# Interface edits in a nanobody against an Aeribacillus DUF7878 protein

The target was the DUF7878 domain-containing protein from Aeribacillus.

Target sequence: MDSISNQLEFVYQFTTDESYIPKKWKKDSAIVLKVEGVFKILVDGKLYFHDEYLAILEFYLYLHRWLAIIESKKYFIPEFHHYSLDWHEDEPLISIIPFDNNDKARLTSIWRKEPFDPVFKMDYIVNQLTELRDQLKKDIEAHYNISVEPFIDKFPIRALAVIDKKRGKTKWF

Starting nanobody, numbered sequentially along the chain: QLQLVESGGGLVQAGGSMRLSCAASRNIDNVIFGWHRQAPGKQRELVAKIGFVRITYADSVKGRFTISRDNTKNTVYLQMNSLKVEDTAVYYCAAIDAGTIKYYWGQGTQVTVSS

Modelled complex:
Amino acid sequence: MDSISNQLEFVYQFTTDESYIPKKWKKDSAIVLKVEGVFKILVDGKLYFHDEYLAILEFYLYLHRWLAIIESKKYFIPEFHHYSLDWHEDEPLISIIPFDNNDKARLTSIWRKEPFDPVFKMDYIVNQLTELRDQLKKDIEAHYNISVEPFIDKFPIRALAVIDKKRGKTKWF
Amino acid sequence: QLQLVESGGGLVQAGGSMRLSCAASRNIDNVIFGWHRQAPGKQRELVAKIGFVRITYADSVKGRFTISRDNTKNTVYLQMNSLKVEDTAVYYCAAIDAGTIKYYWGQGTQVTVSS
């Protein structure tokens, strides 16, 4: 029996800045991994997830793609999985799994700080993640003096291959 | 293109130490590296991975193996201590060019741990 959690909060602080991004960084996707910082998820006021070195732009790109699918496709809510090139390619760091005919979603993480996986109403968690996407775009662009738009389409092929495998684990190549 | 050349493998007694090297053909500032191994009859597995900041180890080698990189020499290392017969495998250097998201593999080097 899963009780519904009522509060989902994201707290982040960049630990790098514009000075660590080469001025001639045109289409170099390596910048995606140089936008990094402390990233926390709190559930009902308690710390659930904490990474000191999250590649925050990489996370944003996964979030952007997931929400774009939801916004563009009627009656389809895919699983969200944040795979990081800075971590094991076989396991996501953060996942959001729809269930109960897309009425609910389960938040999971291999780095969870609590011995359970919180459950949210789907419309609530999608709204919170939509607000996070918009705030991350604003904060990344302001802090690093960059646009995130050039990177939106550069990352999905690797992550999609991992997500599409139903059986067995896919090694990071 | 990024070419990877492993060296340092060979025969070692259990309990011994060995250091593998992976030389890259160009600057590696934007490259993420891993060491993988494949024992006879087994699937290839990740042993250690080194990114820009984060280092990750397989549970089976944690505390015994150390991955490091020297970007000025375009080289990645795997220091293997307290070697066990179970560590016997072909070891592969792997790389991801984070700018292009392309993957590269070395040809592998044999490590044999005898009792």

Every structure and every effect on binding described here came from computation, not from experiment.

1. The first mutant carried I32→Y in CDR1, and computed binding went down. The isoleucine had rested against the target's L85, a natural pairing of aliphatic side chains. Tyrosine is larger and has a polar tip, so it may have fitted poorly, but the mutant could not be placed reliably enough to tell. The starting design remained the incumbent, the best so far.

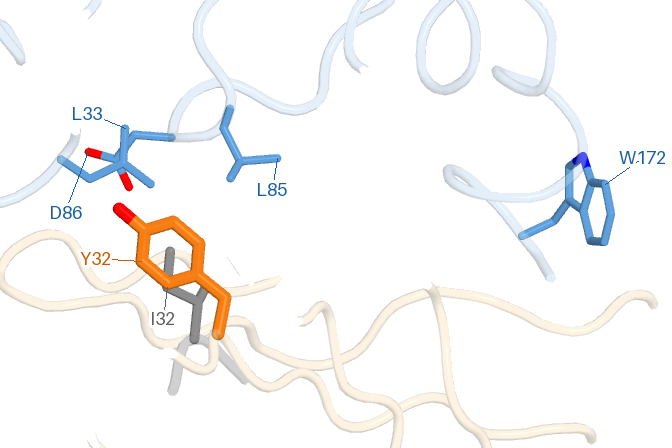
Binder edit I32→Y, with the old side chain in gray, the new one in orange, and target residues L33, L85, D86 and W172 in blue. These views use one predicted model apiece and draw its polar contacts as dashes; the discussion ignores those that don't recur across predictions.

2. R54→S, in CDR2, was predicted to weaken binding. The arginine had formed a salt bridge with target D51, and it both lay against target Y53 and D86 and hydrogen-bonded to their backbones. The mutant's binding geometry was uncertain, but a short, neutral serine presumably could not span this acidic patch. R54 stayed.

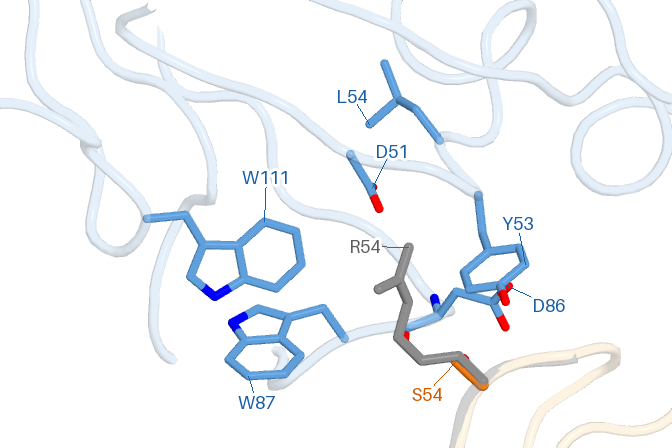
R54→S laid onto the incumbent's pose, with target D51, Y53 and D86.

3. With T56→H in CDR2 and I101→V in CDR3 together, the modelled interface improved. T56 had touched target W87 and H88, whereas histidine touched only H88. I101 had met target F155, and the smaller valine added L85 and P156, a nonpolar cluster suited to it. The binder also shifted: its F52 gained a backbone hydrogen bond to target D86 and its Y103 a hydrogen bond to target E89, while its L46 and A98 loosened from target H88 and A30, respectively. Neither edit could be credited alone, and both entered the new incumbent.

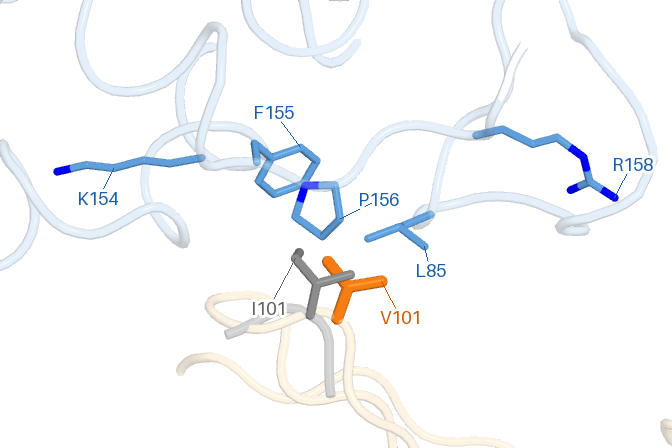
I101→V, with target L85, F155 and P156.

4. N30→Y, in CDR1, left computed binding essentially unchanged. In the incumbent, the asparagine lay against target W25. The tyrosine kept that contact and extended to target A30 and K34, but binder R54 no longer packed against target Y53. The gain and loss may have cancelled, and the edit was not kept.

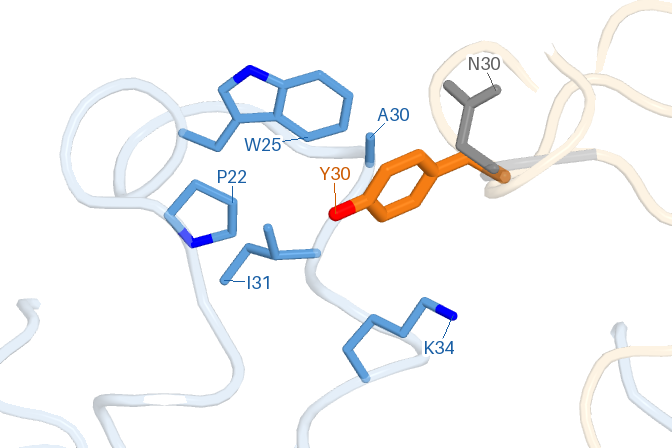
N30→Y, with target W25, A30 and K34.

5. The predicted effect of A98→Y, in CDR3, was strongly negative. The alanine had only grazed target S29, A30, L33 and F155. Such light contact can look like room to grow, yet a gap that holds a methyl group may not hold a ring. Crowding was only an inference, since the mutant had no dependable placement. The incumbent stood.

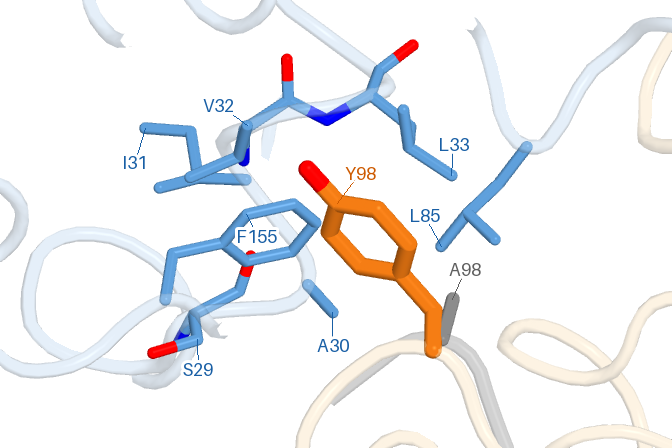
A98→Y laid onto the incumbent's pose, with target S29, A30, L33 and F155.

6. Computed binding fell sharply with R54→F. In this incumbent, the CDR2 arginine formed salt bridges with target D51 and D86, retained its backbone hydrogen bonds, and lay against target Y53 and W111. No trustworthy arrangement emerged for the mutant. Phenylalanine might suit the aromatic neighbours, but it offers the aspartates neither charge nor a hydrogen-bond donor. The edit was dropped.

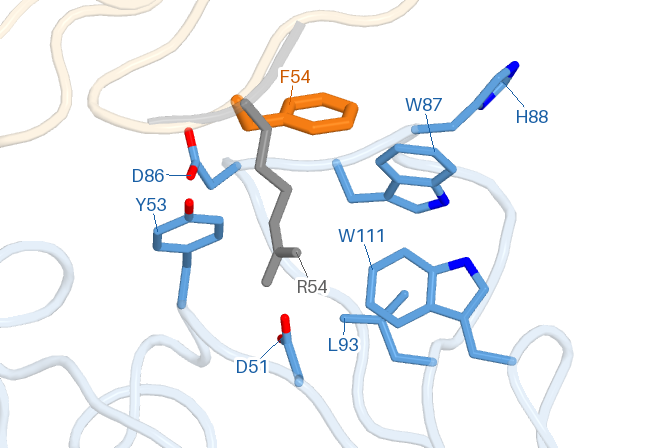
R54→F laid onto the incumbent's pose, with target D51, Y53, D86 and W111.

7. After Y103→Q, in CDR3, the modelled interface deteriorated. The tyrosine had leaned on target E89 and hydrogen-bonded to it. Glutamine met target W172 instead, and binder V101 lost touch with target L85. Glutamine can also donate hydrogen bonds, so the tyrosine's reach and rigidity may have been what mattered. Y103 was retained.

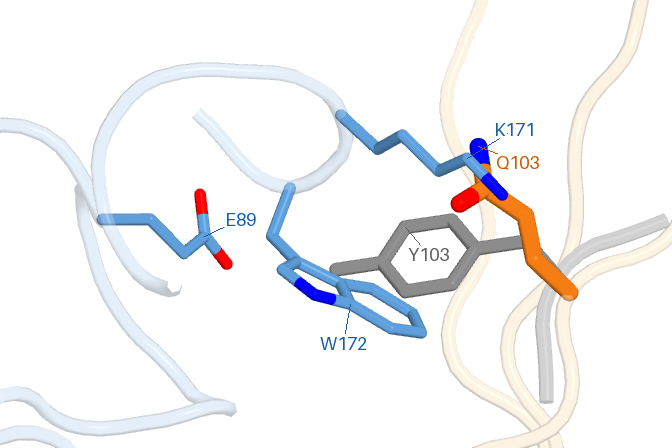
Y103→Q, with target E89, K171 and W172.

8. V53→Q, in CDR2, was predicted to strengthen binding. Valine had simply rested on the target's Y53. Glutamine preserved that contact and reached target E36, packing against it and forming a hydrogen bond, as suits an amide beside a carboxylate. Elsewhere, binder D29 gained a backbone hydrogen bond to target K34, and binder A98 settled against target L33. These gains apparently outweighed the loss of binder F52's bond to target D86 and of binder H56's contact with target H88. This mutant became the incumbent.

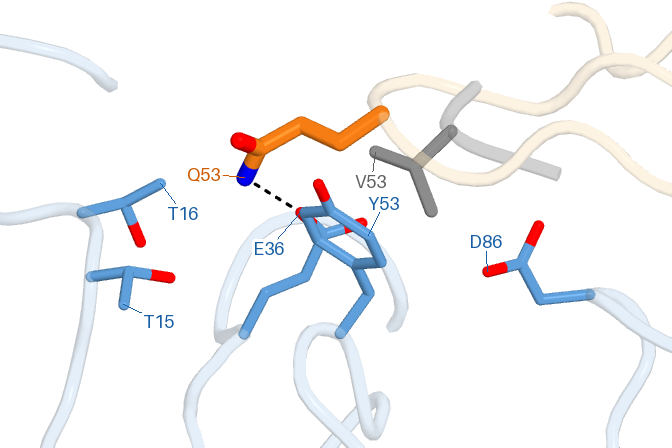
V53→Q, with target E36, Y53 and D86.

9. The next mutant combined Q53→L in CDR2 with V101→F in CDR3, and computed binding went down steeply. Leucine still touched target E36 and Y53 but could not hydrogen-bond to the glutamate. Phenylalanine kept target L85 and P156 while trading F155 for S29. Binder K49 and A98 also lost their packing against target W87 and L33, respectively. The missing bond, the added bulk or both could have been responsible, and neither edit was kept.

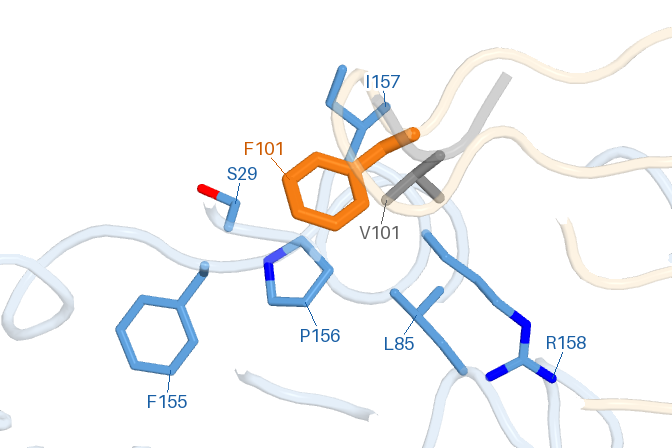
V101→F, with target S29, L85, F155 and P156.

10. Together, the CDR2 edits G51→T and R54→H had a large negative predicted effect. Glycine had scarcely reached target D86, whereas threonine packed against it and hydrogen-bonded to it. Histidine bonded to target D86 and the Y53 backbone, but lacked arginine's salt bridges and its contact with target W111. Binder D29 and A98 also lost their links to target K34 and L33. The new hydrogen bonds probably could not replace the charge pairing, although the threonine's own effect was not isolated. The incumbent was unchanged.

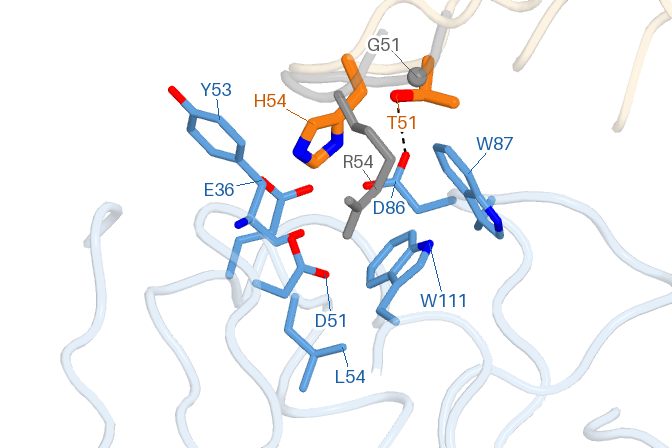
G51→T and R54→H, with target D51, Y53, D86 and W111.

11. Y103→D made the modelled interface deteriorate severely. Like glutamine before it, aspartate at this CDR3 position gave up target E89 for W172. The binder shifted too, and although it gained contacts with target D86 and W172, its R54 lost the salt bridge to target D86 and the packing against target Y53. Repulsion between the new carboxylate and target E89 could explain why the disturbance spread so far. The tyrosine stayed.

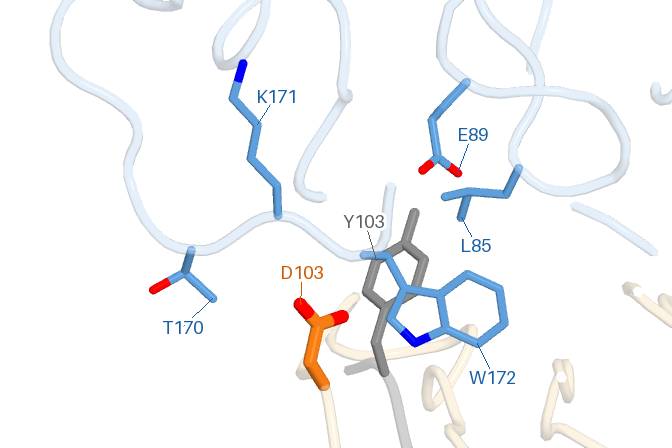
Y103→D, with target E89, K171 and W172.

12. Pairing Q53→T with R54→H in CDR2 lowered computed binding. Threonine lost glutamine's hold on target E36 and bonded instead to target D86 and the Y53 backbone. Histidine hydrogen-bonded to target D51 and D86 and nestled among target Y53, W87 and W111, but formed no salt bridge. The loss was milder than in mutant 10, perhaps because histidine still engaged target D51. Even so, this rich network did not match the incumbent's glutamine and arginine, and both edits were set aside.

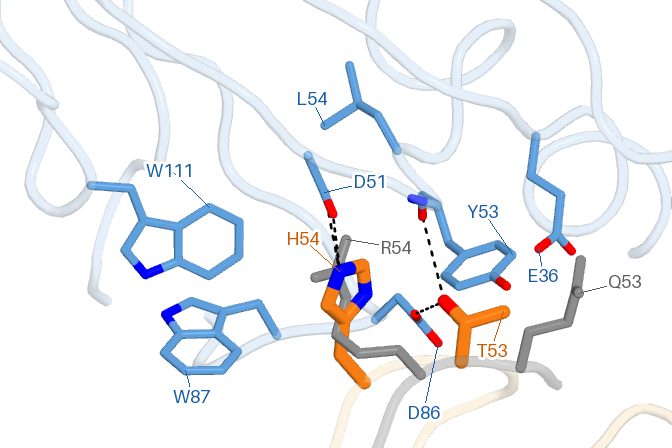
Q53→T and R54→H, with target E36, D51, Y53 and D86.

13. R54→I was predicted to weaken binding greatly. The mutant's position on the target was unresolved, but a branched hydrocarbon cannot reproduce arginine's salt bridges to target D51 and D86 or its side-chain hydrogen bonds. Together with the serine, phenylalanine and histidine mutants, this suggested that the site favoured length and positive charge in combination. The incumbent kept R54.

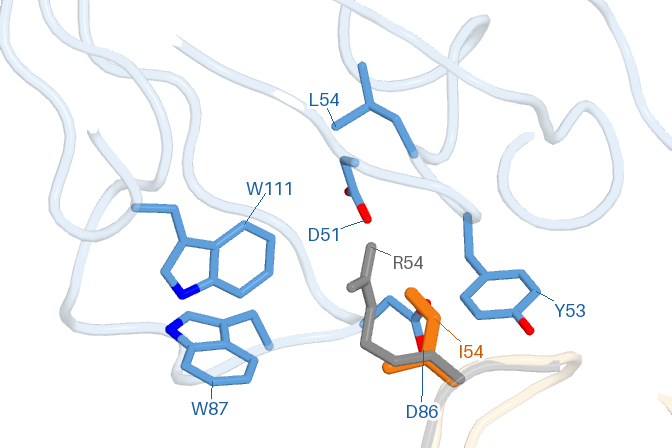
R54→I laid onto the incumbent's pose, with target D51, Y53, D86 and W111.

14. With A98→W, in CDR3, computed binding dropped far below the incumbent's. The alanine had been tucked against target L33, and no reliable contacts could be assigned to the tryptophan. As with tyrosine here, a large ring probably did not fit beside the target's helix around A30 and L33. The edit was discarded.

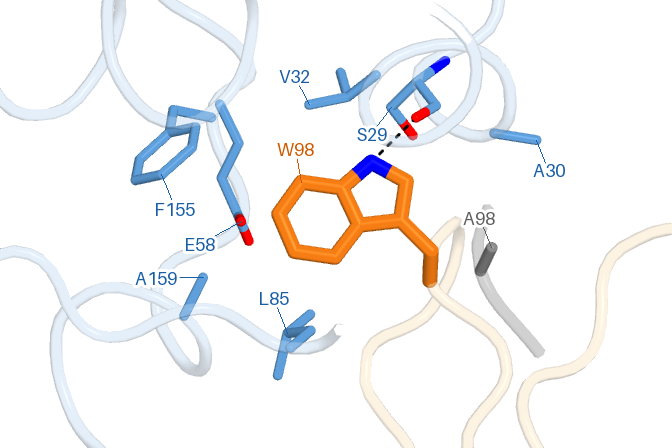
A98→W, with target S29, A30, V32, L85 and F155.

15. G99→S, in CDR3, sent computed binding up. Glycine had only brushed target S29 and A30, whereas serine hydrogen-bonded to target D28. Its small hydroxyl plausibly reached that acidic loop residue without crowding the adjacent helix. Binder H56 also gained a hydrogen bond to target H88, while binder I32, K49 and A98 lost packing against target L85, W87 and L33, respectively. The mutant became the incumbent.

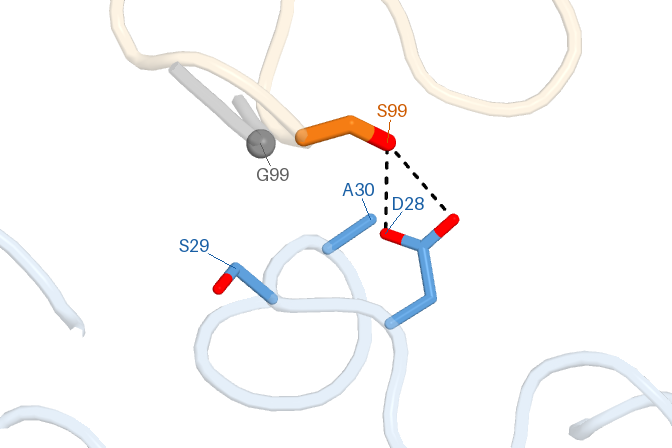
G99→S, with target D28, S29 and A30.

The best design overall carried V53→Q, T56→H, G99→S and I101→V. Its predicted binding was far better than that of the start, and its interface was modelled with moderate confidence.

Final sequence: QLQLVESGGGLVQAGGSMRLSCAASRNIDNVIFGWHRQAPGKQRELVAKIGFQRIHYADSVKGRFTISRDNTKNTVYLQMNSLKVEDTAVYYCAAIDASTVKYYWGQGTQVTVSS

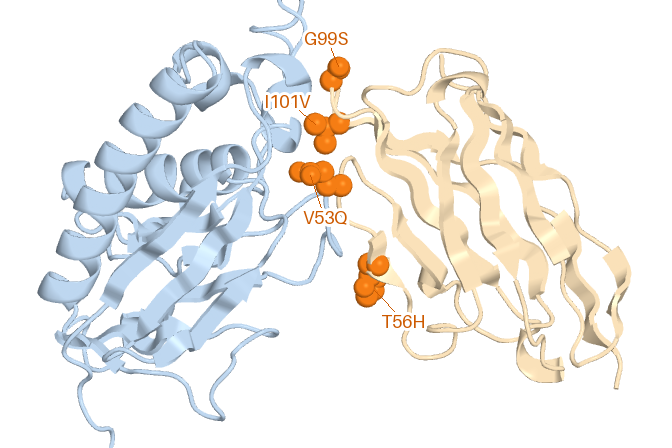
The whole final complex, with the target in pale blue, the binder in pale orange, and side chains that differ from the start as orange spheres.

Against this target, the predictions favoured a binder that supplied partners for acidic residues. CDR2 carried much of the interface, with a long, positive R54 between target D51 and D86 and the amide of Q53 reaching target E36. In CDR3, the small hydroxyl of S99 served target D28. Binder K49 bonded to the backbone of target L85 and W87, and binder H56 to target H88.

Nonpolar contacts complemented these bonds: binder F52 against target L33 and K34, a small A98 against target A30, and a compact V101 among target L85, F155 and P156. The benefit of H56 and V101 was seen only as a pair. Isoleucine was preferred to tyrosine at binder position 32, and tyrosine to glutamine or aspartate at 103, although neither position made a clear contact in the final model.

The predictions argued against replacing binder R54, putting large rings at 98, placing an acid at 103, or combining leucine at 53 with phenylalanine at 101. They favoured matching charge, reach and size to each site over simply adding contacts.